Biochemist: The target is an HTH cro/C1-type domain-containing protein from Actinomycetes.

Target sequence: MDTTDQYTQEEIPLSPKGIGTWVRKRRQTLSITQQELATSTNVSRQAIARLEKGSPDVRLSTALDAIQALRGQGNGA

Starting minibinder: MSSRRVLSILKRILNRRYPSPEYNFFRIMVAAAIMYVLSKYKSREEVKREAKKLVKEALKENGISGRERVDEVIDEIIDEIFA

The predicted pose of the binder on its target:
Amino acid sequence: MDTTDQYTQEEIPLSPKGIGTWVRKRRQTLSITQQELATSTNVSRQAIARLEKGSPDVRLSTALDAIQALRGQGNGA
Amino acid sequence: MSSRRVLSILKRILNRRYPSPEYNFFRIMVAAAIMYVLSKYKSREEVKREAKKLVKEALKENGISGRERVDEVIDEIIDEIFA
């Protein structure tokens, strides 16, 4: 029963820029705009932009909600 | 094991154990490591071991020191996820 792990097997580089780049690339692959991701995670578009740039100011909730949204969207597109 | 529940546990415990803004990236790093390990391993003990390994490597790569209790925090998170 491994249907839930296919999108999380990609290793996210564990640095500010690595996480940010992963978010941007995944969002672009899924054809999701920054505004659409921001809306789905209930944050501003600027918060998503800061996350993608690897800003040190990013809140845990913003990063995790975005990562989870992008992991969960990969098969449904 | 619901992904919404996992995210809730991660946010609650990490924000409680490391509340200061100086820990912003560190909390994200630990959470991302745990999410990845949960996707790859199934047993509580494997998940604990691999999460600690990934976090230790990431701390070195990012030049982060002073997180001596992170293994205890990882244990707390994983025990709650598997509870």

Structural biologist: All structures and binding effects here are predictions, not measurements, and may be mistaken.

Biochemist: What happens with F to H at position 25 and A to M at position 33, in the binder's second helix?

Structural biologist: That mutant ranks far worse, so the starting design remains the baseline. F25 lies against target L14, S15 and P16, while histidine keeps only P16. M33 gains contact with target L14, but perhaps cannot replace the phenyl ring's coverage.

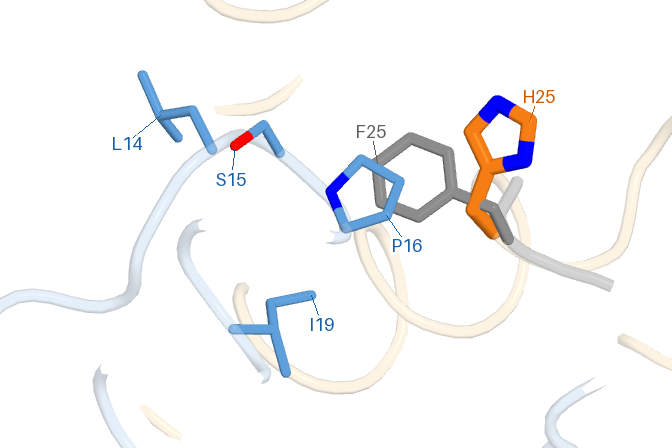
F to H at position 25 beside target L14, S15 and P16, with the old side chain gray, the new orange and target residues blue. Only one of the repeated predictions is pictured each time, with dashes for its possible hydrogen bonds; the text follows the consensus of the predictions, so the two can differ.

Biochemist: And R to F at position 4, in helix 1, with R to K at position 27?

Structural biologist: It ranks better and becomes the baseline. Position 4 has no lasting target contact either way, K27 meets target L60 as arginine did, and binder N24 loses a hydrogen bond. The contacts don't explain the gain.

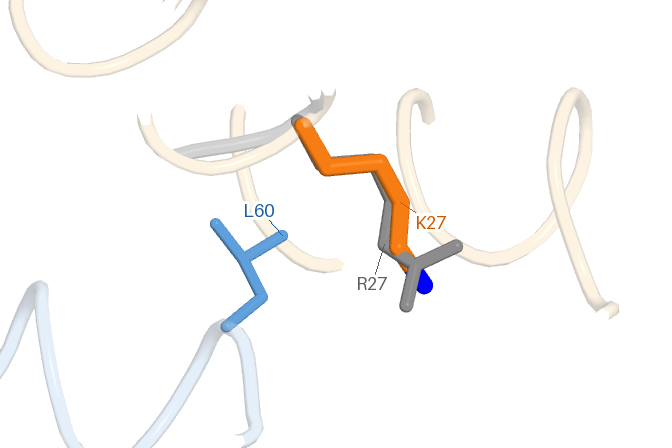
R to K at position 27, beside target L60.

Biochemist: What about L to F at position 7 and L to Q at position 54, in helices 1 and 3?

Structural biologist: The pair ranks far worse. F7 adds target I67 to leucine's L64 and Q68, and Q54 still meets target L14. Crowding by the ring or a polar amide against leucine could be responsible.

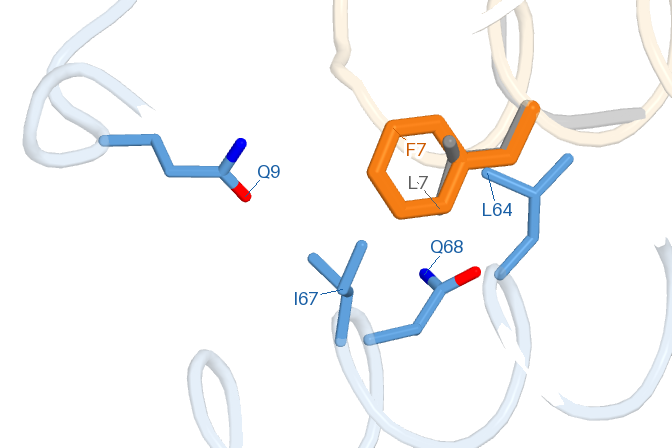
L to F at position 7 near target L64, I67 and Q68, with the old binder overlaid on the new pose.

Biochemist: Y to Q at position 36, with R to V at position 67?

Structural biologist: This ranks better, and both mutations carry forward. On helix 2, Q36 keeps tyrosine's contact with target E11, adds E10 and hydrogen-bonds to the I12 backbone. That bond plausibly helps, since binder position 67, in a loop, never steadily engages the target.

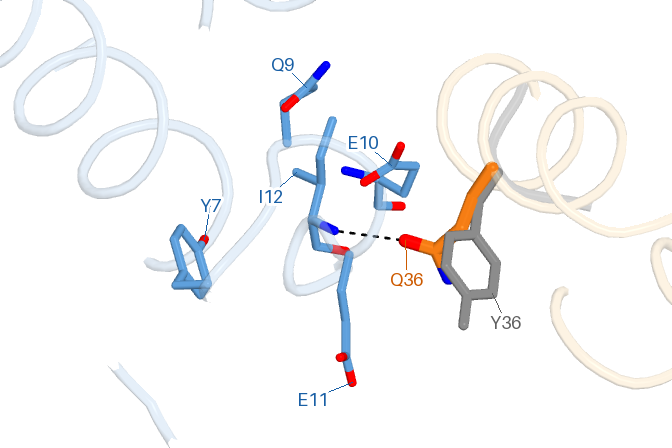
Y to Q at position 36, with target E10, E11 and I12.

Biochemist: Along helix 2, how do A to I at position 32 and S to R at position 39 fare?

Structural biologist: They rank better, giving a new baseline. Alanine only grazes target L14, whereas I32 nestles among I12, L14, I19 and I67. Filling that hydrophobic patch seems the likelier benefit, because R39 brings its positive charge close to target R71.

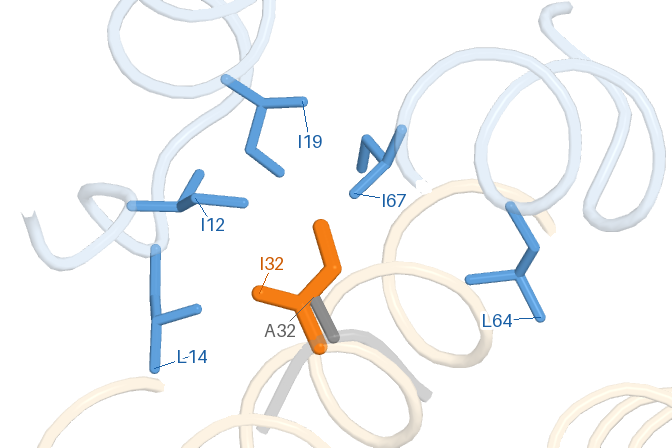
A to I at position 32, among target I12, L14, I19 and I67.

Biochemist: Take L to W at position 14 of the binder, in helix 1, and A to M at position 31.

Structural biologist: That ranks far worse. The positions keep their respective partners, target L60 and L64, but binder L10 and L54 lose target contacts. The added bulk may disturb a close fit.

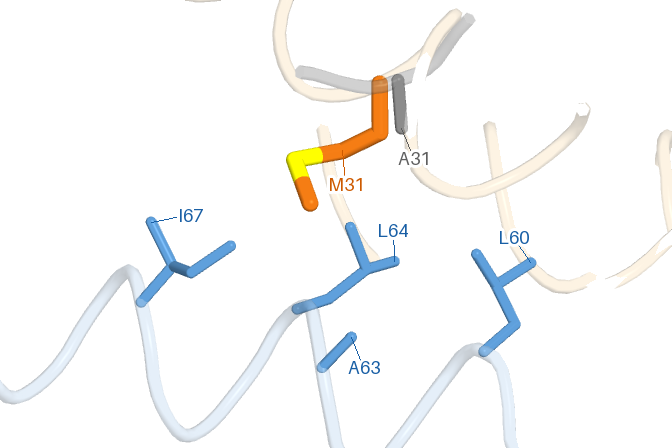
A to M at position 31, near target L60 and L64.

Biochemist: L to N at position 10, plus I to F at position 28?

Structural biologist: This mutant also ranks far worse. N10 gives up leucine's contact with target L64, while F28 trades target V58 for I19 and L51. Either lost hydrophobic cover or an oversized ring might be the cost.

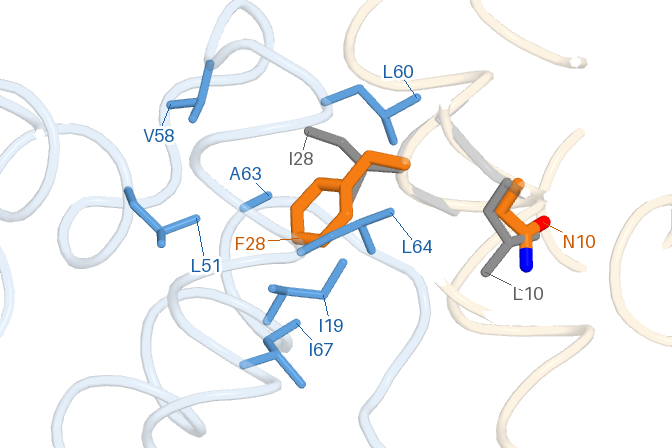
I to F at position 28 and L to N at position 10, with target I19, L51, V58 and L64.

Biochemist: How about K to F at position 11 and R to L at position 39?

Structural biologist: They rank worse. L39 removes the charge clash with target R71, but F11, though it reaches target L60, forfeits lysine's salt bridge to D65. That suggests the bridge is worth keeping.

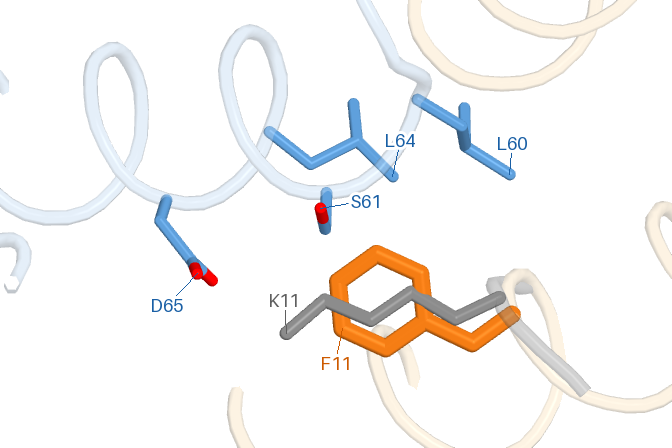
K to F at position 11, beside target L60, S61, L64 and D65.

Biochemist: And K to Y at position 27 with A to Y at position 33?

Structural biologist: The mutant ranks far worse, with no reliable bound arrangement predicted. In the baseline, K27 rests against target L60 and A33 skims target L14. Tyrosines may not fit, but there are no trustworthy new contacts to inspect.

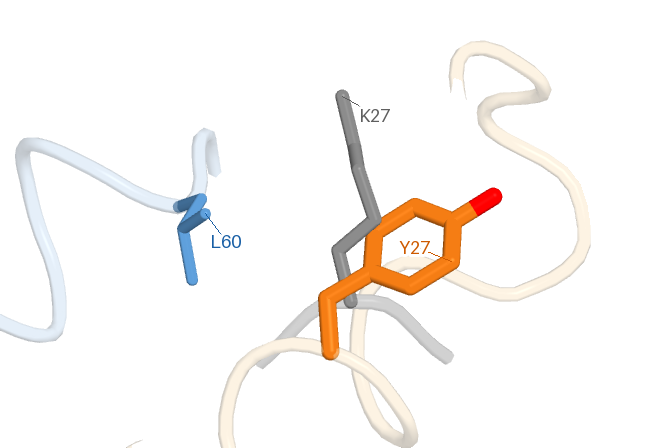
K to Y at position 27, with target L60.

Biochemist: What comes of K to L at position 27 and M to E at position 35?

Structural biologist: They rank far worse, despite a new salt bridge from E35 to target R71. L27 hardly reaches target L60, and binder S3, L10 and I28 lose contacts. Glutamate may also sit poorly where methionine bordered the target's hydrophobic L64 and I67.

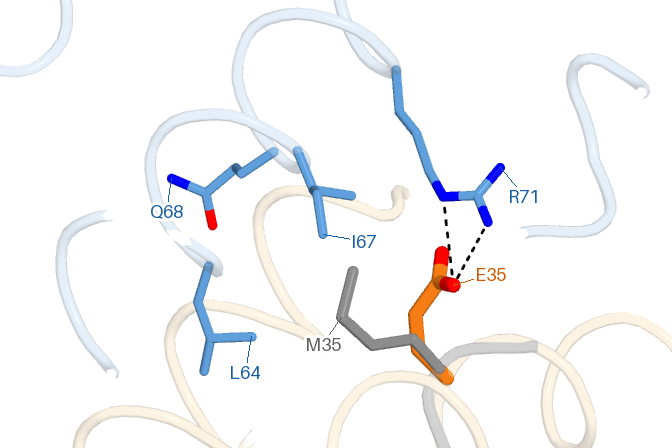
M to E at position 35, near target L64, I67 and R71.

Biochemist: F to S at position 25, with A to L at position 33?

Structural biologist: That ranks worse. F25 covers target S15, P16 and I19 in this baseline, while serine only brushes P16 and P56. L33 reaches target L14, but several other contacts disappear. Losing the ring is again a plausible cause.

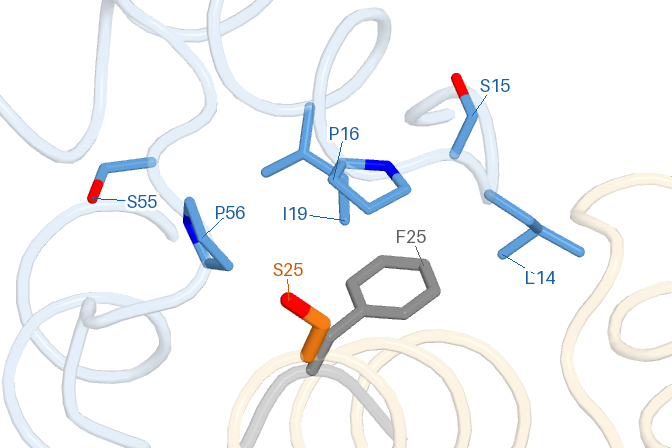
F to S at position 25, by target S15, P16, I19 and P56.

Biochemist: Suppose it's F to I at position 25 and I to K at position 28.

Structural biologist: Then it ranks worse. I25 exchanges target S15 and I19 for P56. K28 hydrogen-bonds to the backbone of target P56 and V58, which may not repay placing a charge in isoleucine's hydrophobic surroundings.

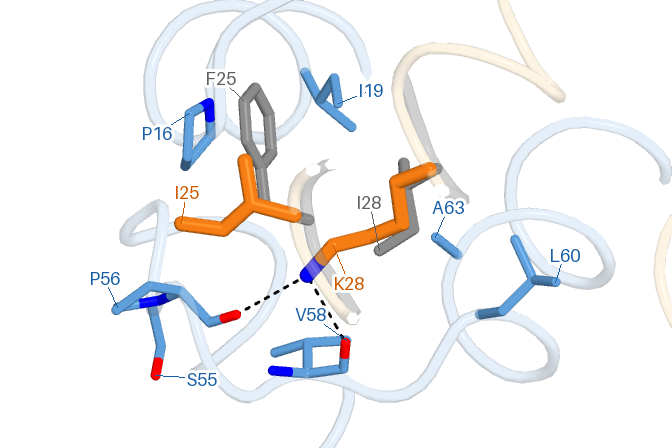
I to K at position 28 and F to I at position 25, with target P16, P56, V58 and L60.

Biochemist: What about I to L at position 28 and A to L at position 33?

Structural biologist: Together they rank worse. L28 leaves target V58 and gains I19 and L64, L33 meets target L14, and binder S3, K11 and Q36 lose contacts. Different branching or extra bulk could be shifting the fit.

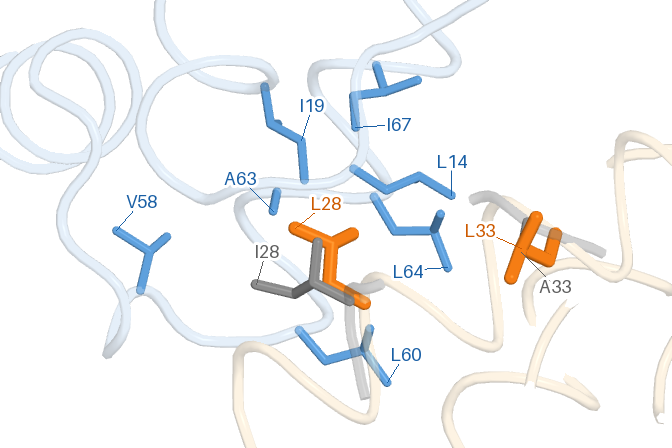
I to L at position 28 and A to L at position 33, with target L14, I19, V58 and L64.

Biochemist: I to V at position 32, and L to I at position 54?

Structural biologist: The ranking is about the same, so the baseline stays. V32 keeps target I12 and L14 but loses I19 and I67, and I54 draws back from target L14. Apparently those lost contacts aren't essential.

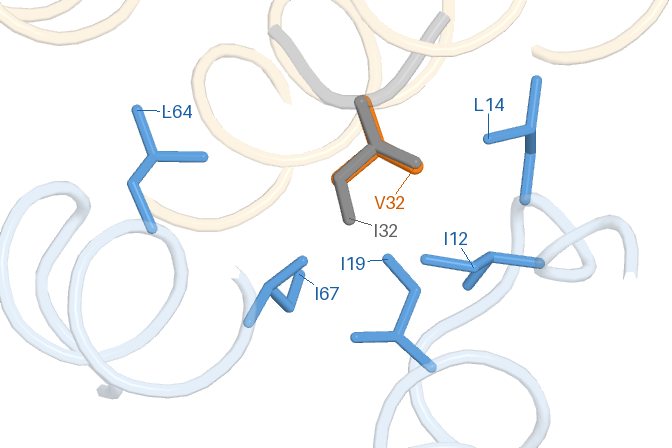
I to V at position 32, among target I12, L14, I19 and I67.

Biochemist: And K to Y at position 27, with I to M at position 32?

Structural biologist: That mutant ranks far worse, and its placement on the target is too uncertain to say what replaces K27 against target L60 or I32 in the hydrophobic patch. Both Y27 mutants behave this way, which casts suspicion on tyrosine, though neither isolates it.

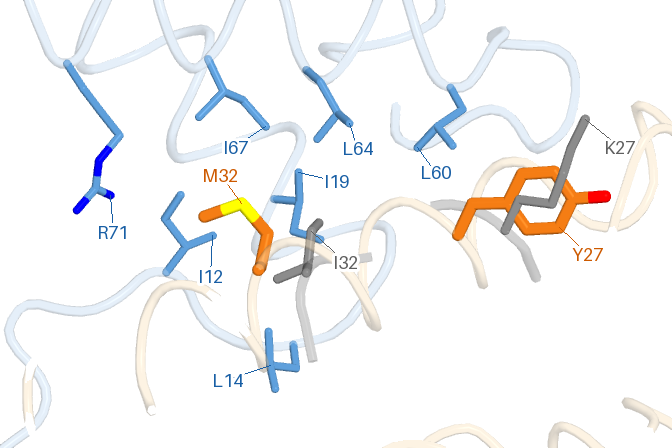
I to M at position 32 and K to Y at position 27, with target I12, L14, I19, L60 and I67.

Biochemist: How do K to Y at position 40 and A to W at position 58, in helices 2 and 3, compare?

Structural biologist: They rank far worse. Y40 replaces a salt bridge to target E11 with a hydrogen bond. W58 keeps alanine's contact with target L14 and hydrogen-bonds to its backbone, but binder N62 loses its own bond there. Either exchange could hurt.

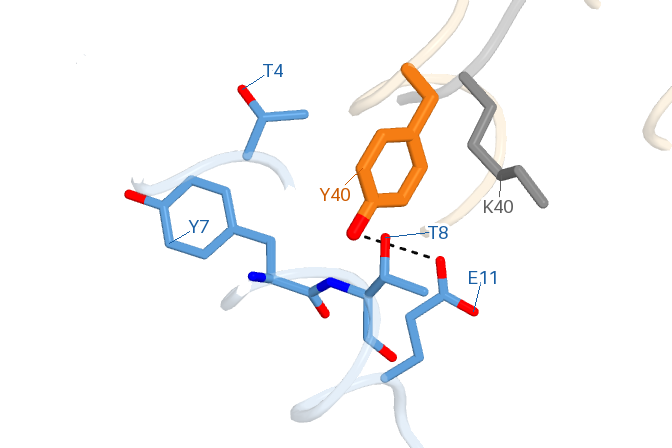
K to Y at position 40, near target Y7, T8 and E11.

Biochemist: N to V at position 24, with Q to R at position 36?

Structural biologist: It ranks roughly level with the baseline, and neither mutation is kept. Position 24 switches from target V58 to R59. R36 preserves the hydrogen bond to the target's I12 backbone and adds a salt bridge to E11, perhaps offset by contacts lost from binder L10 and I28.

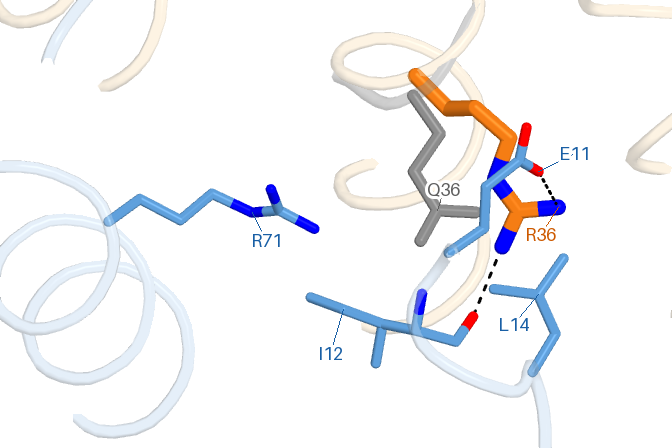
Q to R at position 36, with target E11, I12 and L14.

Biochemist: What about A to S at position 31 and L to I at position 54?

Structural biologist: The ranking hardly moves, and the baseline stands. S31 meets target L64 as alanine does, while I54 again loosens its contact with target L14. Serine is probably small enough to fit where methionine may crowd.

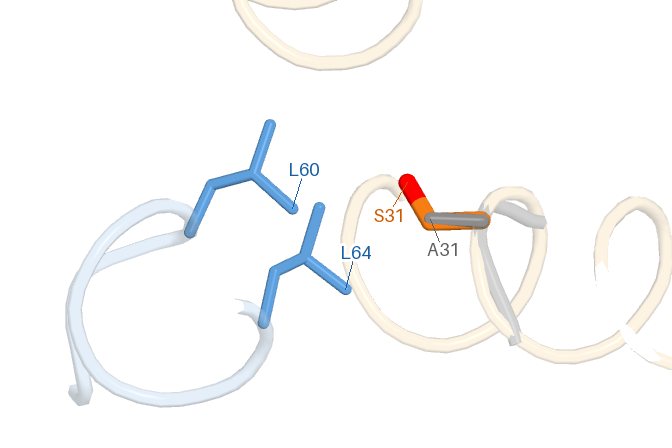
A to S at position 31, beside target L60 and L64.

Biochemist: Which design is best overall?

Structural biologist: The baseline carrying F4, K27, I32, Q36, R39 and V67. It ranks far better than the start, and its interface is predicted with confidence.

Final sequence: MSSFRVLSILKRILNRRYPSPEYNFFKIMVAIAIMQVLRKYKSREEVKREAKKLVKEALKENGISGVERVDEVIDEIIDEIFA

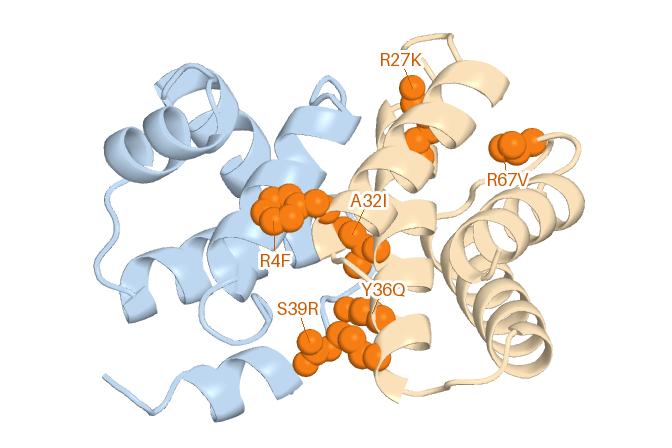
The whole final complex, target pale blue and binder pale orange, with side chains that differ from the start as orange spheres.

Biochemist: So what does this target want from a binder?

Structural biologist: The predictions favor a closely fitted hydrophobic face. On binder helix 2, that means phenylalanine at 25 over target P16, isoleucine at 28 against target V58, L60 and A63, and isoleucine or valine at 32 against target I12 and L14. Binder leucines 7, 10 and 14 cover target L60 and L64, while binder positions 31, 33 and 58 stay small.

Around that face, they favor lysines at 11 and 40 pairing with target D65 and E11, lysine at 27 beside target L60, and hydrogen-bond donors at 36 and 62 reaching the target backbone. The mutations come in pairs, so individual roles are inferred, but the predictions discourage new bulky rings in the interface, charges at binder 28 or 35, and giving up those salt bridges.